A binder to the bacterial DAHP synthase ferredoxin-like domain-containing protein must complement a chemically mixed surface. Strands bearing aliphatic side chains, glycine and histidine lie beside loops that offer charges and backbone polar groups, and any polar group stripped of water needs a new partner.

Target sequence: MLIIMKKSADEEALVKIKEYLINRNFDIHQSTGANRTIIGVIGDTETLDAPTLERMPGVLQVVRISKEE

Starting minibinder: SLATERAHKRDMRRIFRMISKNASPEVRRKNRKLLREAIKEYRSVVKAGRLTFRVFLLIYMKYLIKALEVIDEAEAQ

In silico complex, binder last:
Amino acid sequence: MLIIMKKSADEEALVKIKEYLINRNFDIHQSTGANRTIIGVIGDTETLDAPTLERMPGVLQVVRISKEE
Amino acid sequence: SLATERAHKRDMRRIFRMISKNASPEVRRKNRKLLREAIKEYRSVVKAGRLTFRVFLLIYMKYLIKALEVIDEAEAQ
Repeated sequence: MLIIMKKSADEEALVKIKEYLINRNFDIHQSTGANRTIIGVIGDTETLDAPTLERMPGVLQVVRISKEE
Repeated sequence: SLATERAHKRDMRRIFRMISKNASPEVRRKNRKLLREAIKEYRSVVKAGRLTFRVFLLIYMKYLIKALEVIDEAEAQ
């Protein structure tokens, strides 16, 4: 799963979404450019509700990607 | 497997199209080039026998952030 943050997302928004995922035992990878942050999520992401994540402050888009099987 | 590889490439193309849909023709052209580079690196990892979901995700995130930077720079102009 990929989470694309809004350009306007502040540090509080980043902390909240990372804590949400860590508390649910997901591995996360953060990639930060000049003005953008993307969060990669590794784990059983089928248990995550994408609309719930998209409603969190600072989130631009949640994207599901195919897993290795 | 070939099915997994096709799905990963489809996902990369889908997301690159999504982020670029409102972008200028020049930005879309630059982001298509970045997508080709992402697929090239992905194929190299597959050929080397090193593909995992983690490796795929890291390659994808690296190029996606570059594509978003192209969009952001164009908006700043």

All structures here are predictions, and the binding outcomes are computed from their interfaces rather than measured. Edits always refer to the binder, and each mutant derives from the best design so far, called the parent.

## Mutant 1: A7S

A7, on helix 1, grazes target S66. With serine there, the mutant matches the parent in silico and is set aside. The contact stays marginal, suggesting that the hydroxyl adds little.

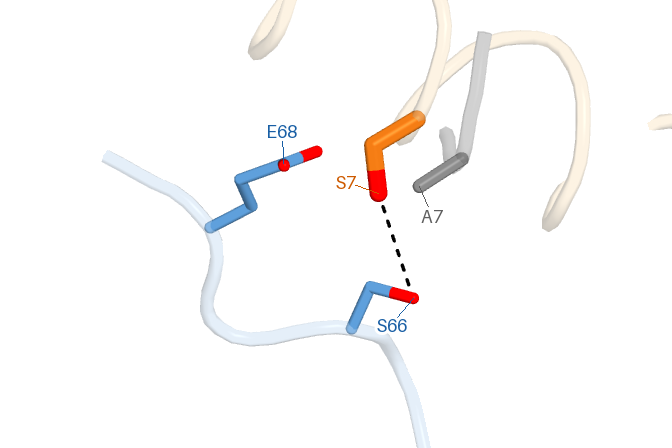
A7S near target S66 and E68, with the old side chain gray, the new one orange and target residues blue. In every panel, a dashed line is a polar contact in that particular model; the description keeps to bonds found in a majority of the models.

## Mutant 2: A7S, K47E

A7S recurs beside target S66, joined by a charge reversal at helix 2's K47, which has no stable target contact. The result is again a tie, and the parent stays. E47 also finds no partner, probably explaining the tolerance.

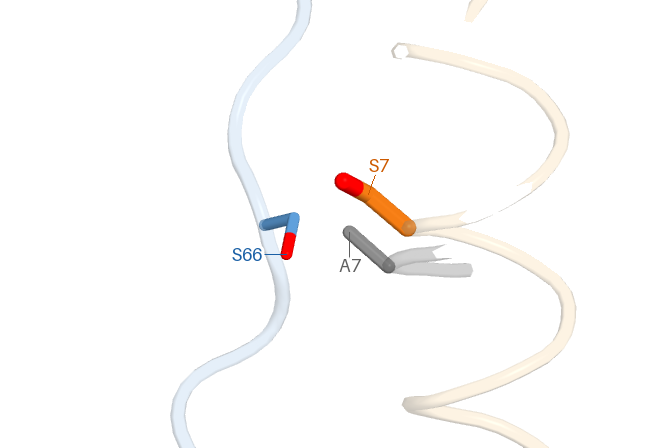
A7S beside target S66.

## Mutant 3: L68V

L68, on helix 3, rests against target R36 and I38. The valine mutant underperforms in silico. V68 retains only target R36, so its shorter reach probably costs useful hydrophobic packing.

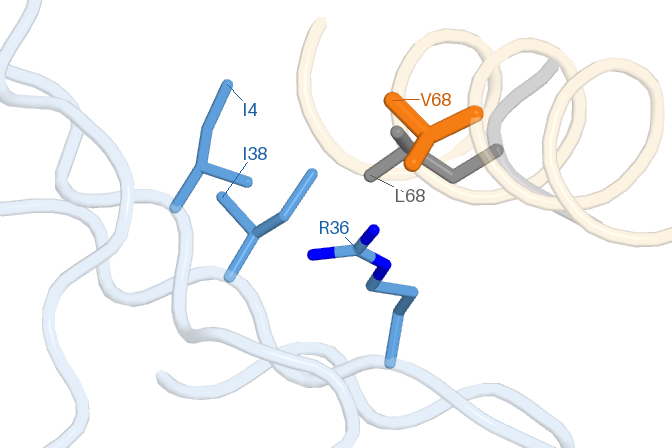
L68V with target I4, R36 and I38.

## Mutant 4: F53K

F53, on helix 3, lies against target I42, I65 and K67, and its backbone hydrogen-bonds to target E68. Lysine here underperforms in silico. It makes no lasting contact, plausibly because its charge favors water over the isoleucine patch.

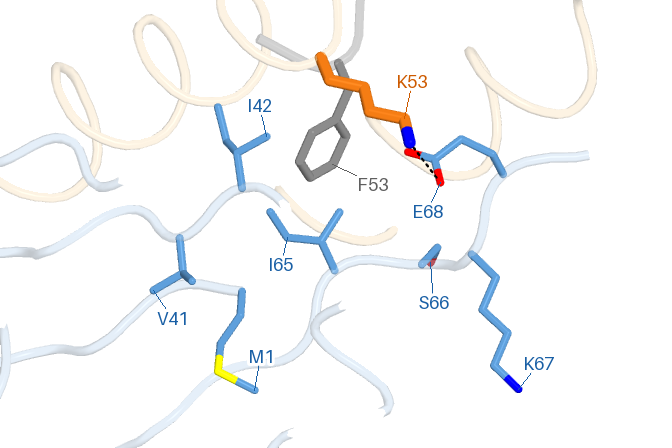
F53K with target I42, I65, K67 and E68.

## Mutant 5: L57V, D72Q

On helix 3, L57 covers target L2, G40 and I42, while D72 touches target K7 and forms a salt bridge with target R36. The mutant underperforms by a wide margin. Both replacements only brush the target, and binder E75 loses its bridge to target K7. Lost packing and lost charge pairing may both contribute.

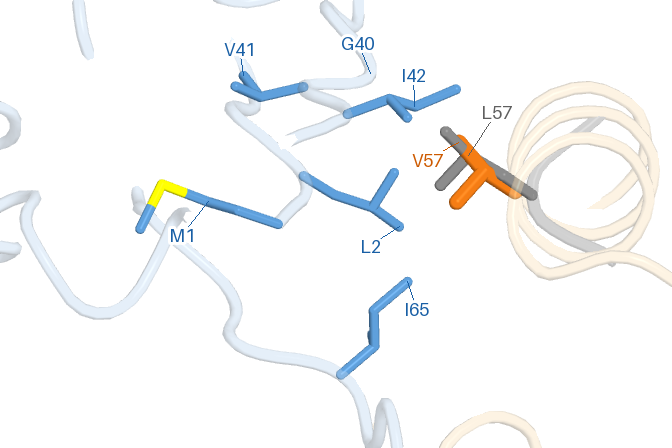
L57V with target L2, G40, I42 and I65.

## Mutant 6: T4G, D11L

On helix 1, T4 skims the target's C-terminus, while D11 touches target I65 and hydrogen-bonds to the side chain and backbone of target S66. Together the edits underperform. L11 meets target V63 and I65, but hydrogen bonds from binder positions 8, 11 and 14 disappear. That loss could be responsible, as could glycine loosening the helix.

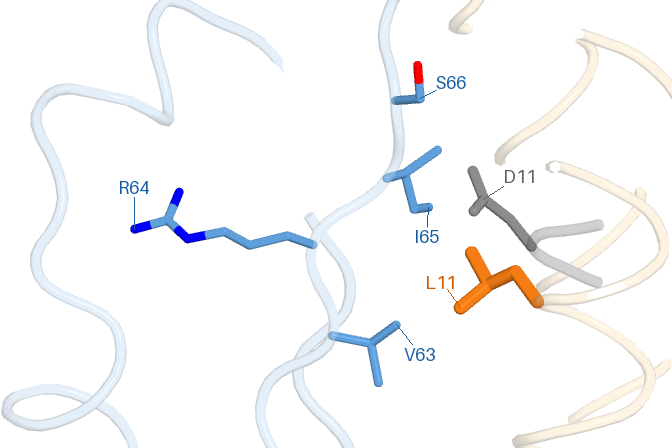
D11L with target V63, R64, I65 and S66.

## Mutant 7: M18I, D72Y

M18, on helix 1, contacts target Q61, and D72 pairs with target R36. This combination underperforms in silico. I18 scarcely reaches its partner, and Y72 lies against target K7 and N35 without a salt bridge. Either loss might account for the decline.

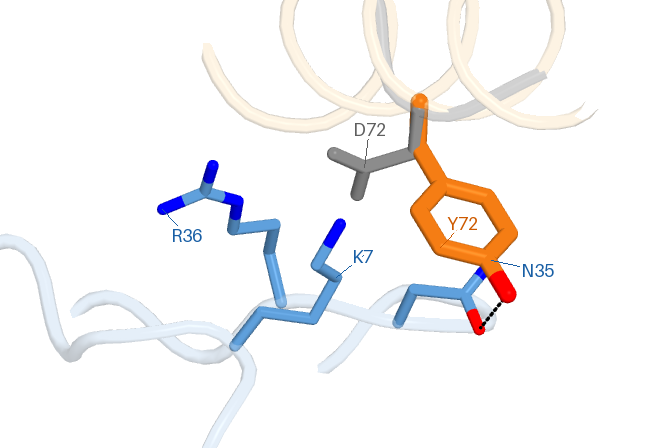
D72Y with target K7, N35 and R36.

## Mutant 8: A7S, E69D

A7 grazes target S66, and helix 3's E69 hydrogen-bonds to the backbone of target A34. The mutant outperforms the parent in silico, and both edits carry forward. D69 keeps the bond and also settles against target G33 and A34, although binder H8 releases target S66. Since A7S alone is neutral, the shorter acid's closer fit is the likelier cause.

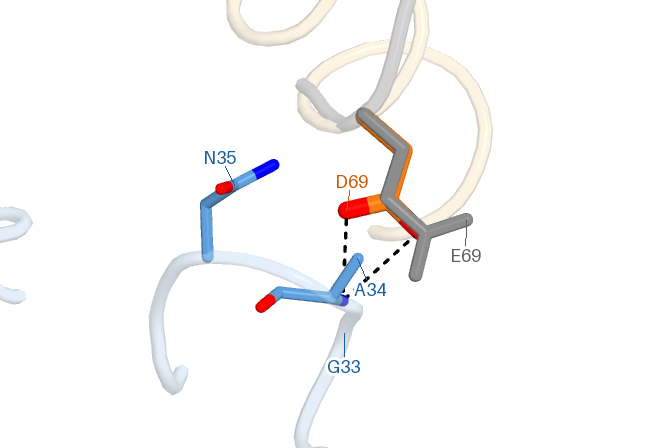
E69D with target G33, A34 and N35.

## Mutant 9: M61T, I65N

Midway along helix 3, M61 spans target L2, H29 to S31 and I38 to G40. Binder I65 touches target T32, G33, R36 and I38. The polar pair underperforms the new parent. T61 hydrogen-bonds to target H29 and N65 to target S31, apparently too little compensation for the broad packing surrendered.

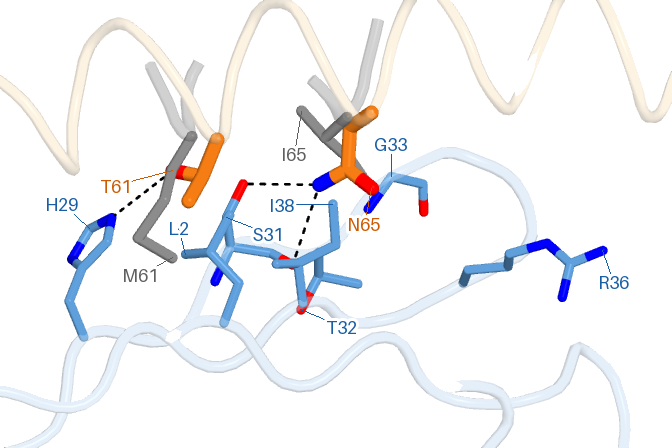
M61T and I65N with target L2, H29, S31 and I38.

## Mutant 10: R14A, F53I

R14, on helix 1, hydrogen-bonds to the backbone of target R64, and F53 contacts target I42, I65, K67 and E68. Performance is level, so neither edit is kept. A14 loses contact, while I53 and neighboring binder F56 meet target I65. This packing, with binder H8's restored bond to target S66, may offset the losses.

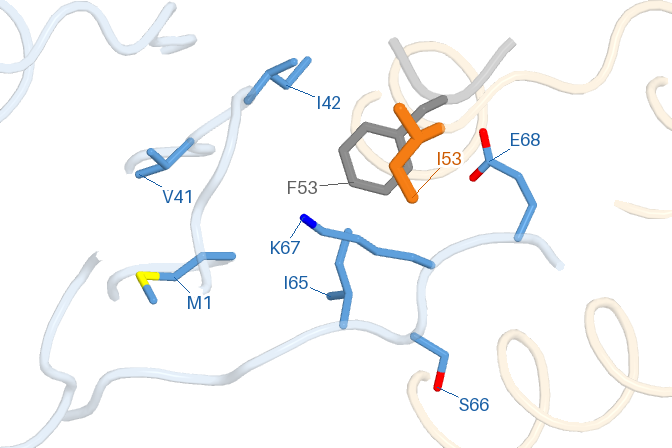
F53I with target I42, I65, K67 and E68.

## Mutant 11: S20N

S20, on helix 1, has no persistent target partner. Asparagine ties with the parent in silico and is dropped. It too makes no stable contact, consistent with a position outside the interface.

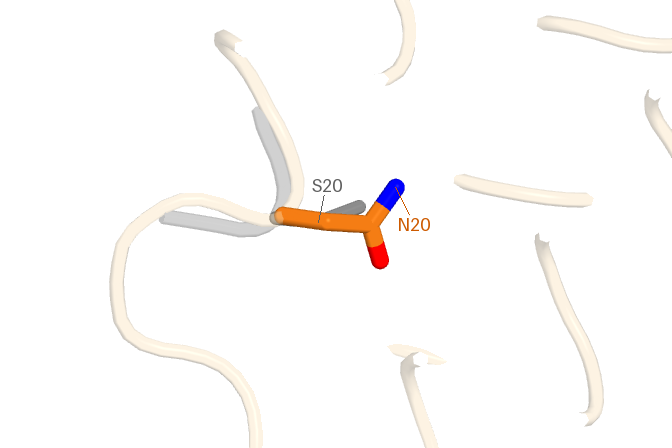
S20N, with no target residue close enough to draw.

## Mutant 12: D11E, L58A

D11 hydrogen-bonds to target S66, and helix 3's L58 leans on target H29. The mutant performs comparably, leaving the parent in place. E11 touches target I65 and S66 without those bonds, and A58 still reaches the histidine. New hydrogen bonds between binder D69 and target N35 may compensate.

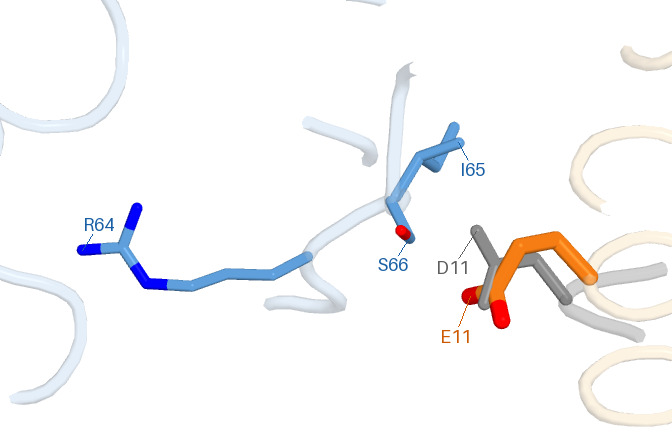
D11E with target R64, I65 and S66.

## Mutant 13: E75Q

E75, near the end of helix 3, forms a salt bridge with target K7. Neutralizing it makes no appreciable difference, and the parent stands. Q75 merely skims the lysine, suggesting that this peripheral ion pair is dispensable.

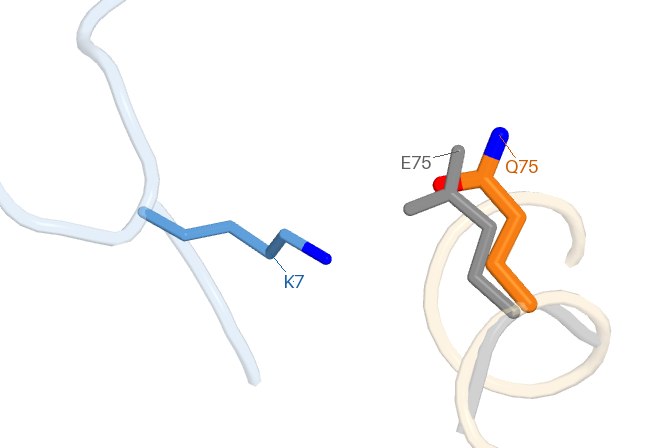
E75Q beside target K7.

## Mutant 14: Y60L

Y60, on helix 3, sits against target L2. Leucine outperforms it in silico, and this mutant becomes the parent. L60 makes only glancing contact with target I65, so its contacts do not explain the gain.

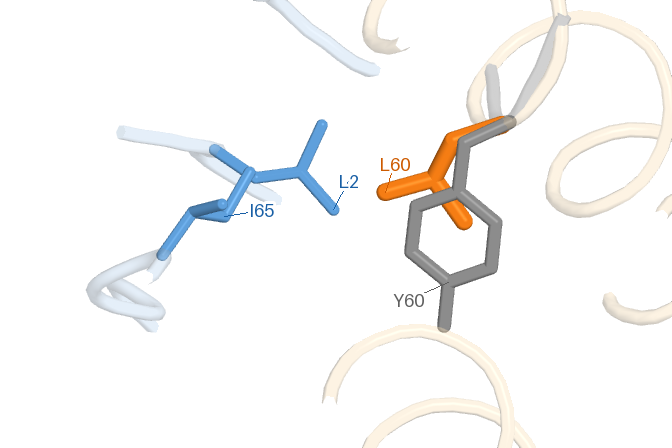
Y60L with target L2 and I65.

## Mutant 15: L58T, D69Y

L58 touches target H29, while D69 fits against target G33 and A34, bonding to the latter's backbone. In silico, the mutant underperforms. T58 hardly reaches the histidine, and Y69 retains only packing with target A34. Because alanine is tolerated at 58 in another pairing, suspicion falls more on the bulky tyrosine, though neither edit is isolated.

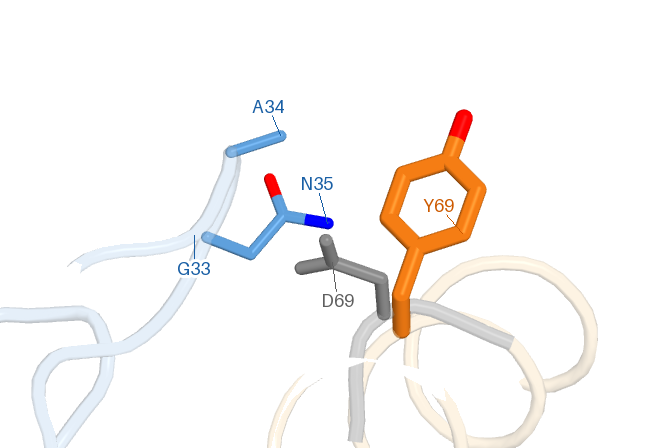
D69Y with target G33, A34 and N35.

## Mutant 16: M61Y

M61 stretches across the target's strands, from L2 to H29 and I38. Tyrosine underperforms severely in silico. It keeps target L2, H29, I38 and G40 but loses target Q30, S31 and I39, and binder F53 and L57 also shed contacts. A rigid ring probably cannot follow this surface as flexible methionine does.

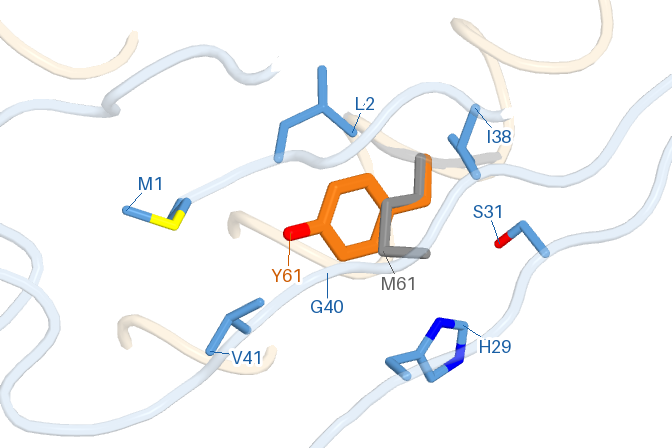
M61Y with target L2, H29, S31, I38 and G40.

## Mutant 17: D11L, I65R

D11 bonds to target S66, while binder I65 covers target S31 to G33, R36 and I38. The double mutant underperforms the parent. L11 forfeits the hydrogen bonds, and R65 bonds to target S31 and the backbone of target R36 but leaves target I38. Either exchange between polar and nonpolar contact could be costly.

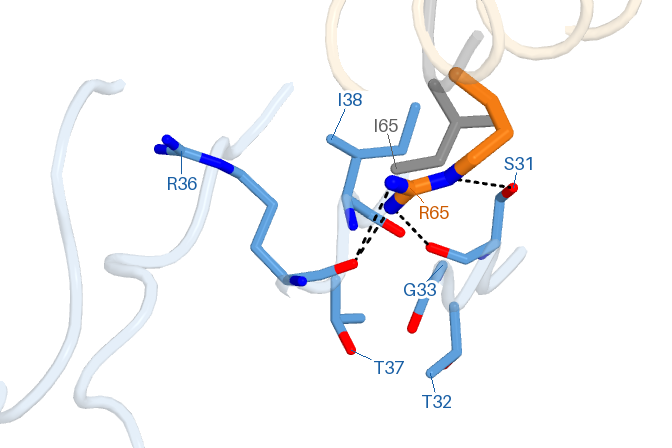
I65R with target S31, T32, G33, R36 and I38.

## Mutant 18: F53L, D72P

F53 contacts target I42, I65 and E68, while D72 touches target K7 and N35 and pairs with target R36. These edits underperform in silico. L53 keeps only target I42, and P72 loses the salt bridge. Reduced packing, the missing charge and helix distortion by proline are all plausible causes.

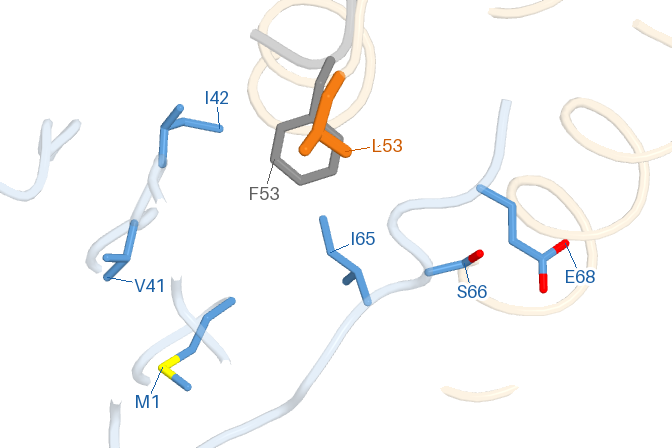
F53L with target I42, I65 and E68.

## The resulting design

The best design carries A7S, E69D and Y60L, and far outperforms the starting minibinder in silico, with a confidently predicted interface.

Final sequence: SLATERSHKRDMRRIFRMISKNASPEVRRKNRKLLREAIKEYRSVVKAGRLTFRVFLLILMKYLIKALDVIDEAEAQ

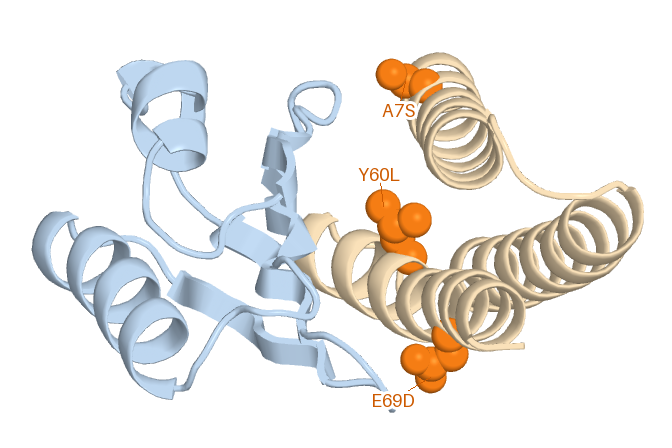
The final complex, with the target pale blue, the binder pale orange and side chains that differ from the start as orange spheres.

The predictions favor a hydrophobic face on helix 3 laid across the target's strands. Flexible M61 forms its center, flanked by L57 over target G40 and I42 and by binder I65 and L68 near target I38 and R36. Binder position 53 suits a nonpolar residue, and position 60 does better with leucine than tyrosine.

At the loops, the models appear to prefer short acids: D69 at target A34 and D72 opposite target R36. Binder position 11 accepts either acid beside target S66. These preferences rest on paired edits and are less certain. Binder positions 7, 20, 47 and 75 tolerate the changes tried.

For predicted binding, the clearest things to avoid in the binder are tyrosine at 61, lysine at 53 and valine at 68. The paired mutants also caution against shortening L57, removing the acid at 11 or 72, or trading central hydrophobic packing for hydrogen bonds.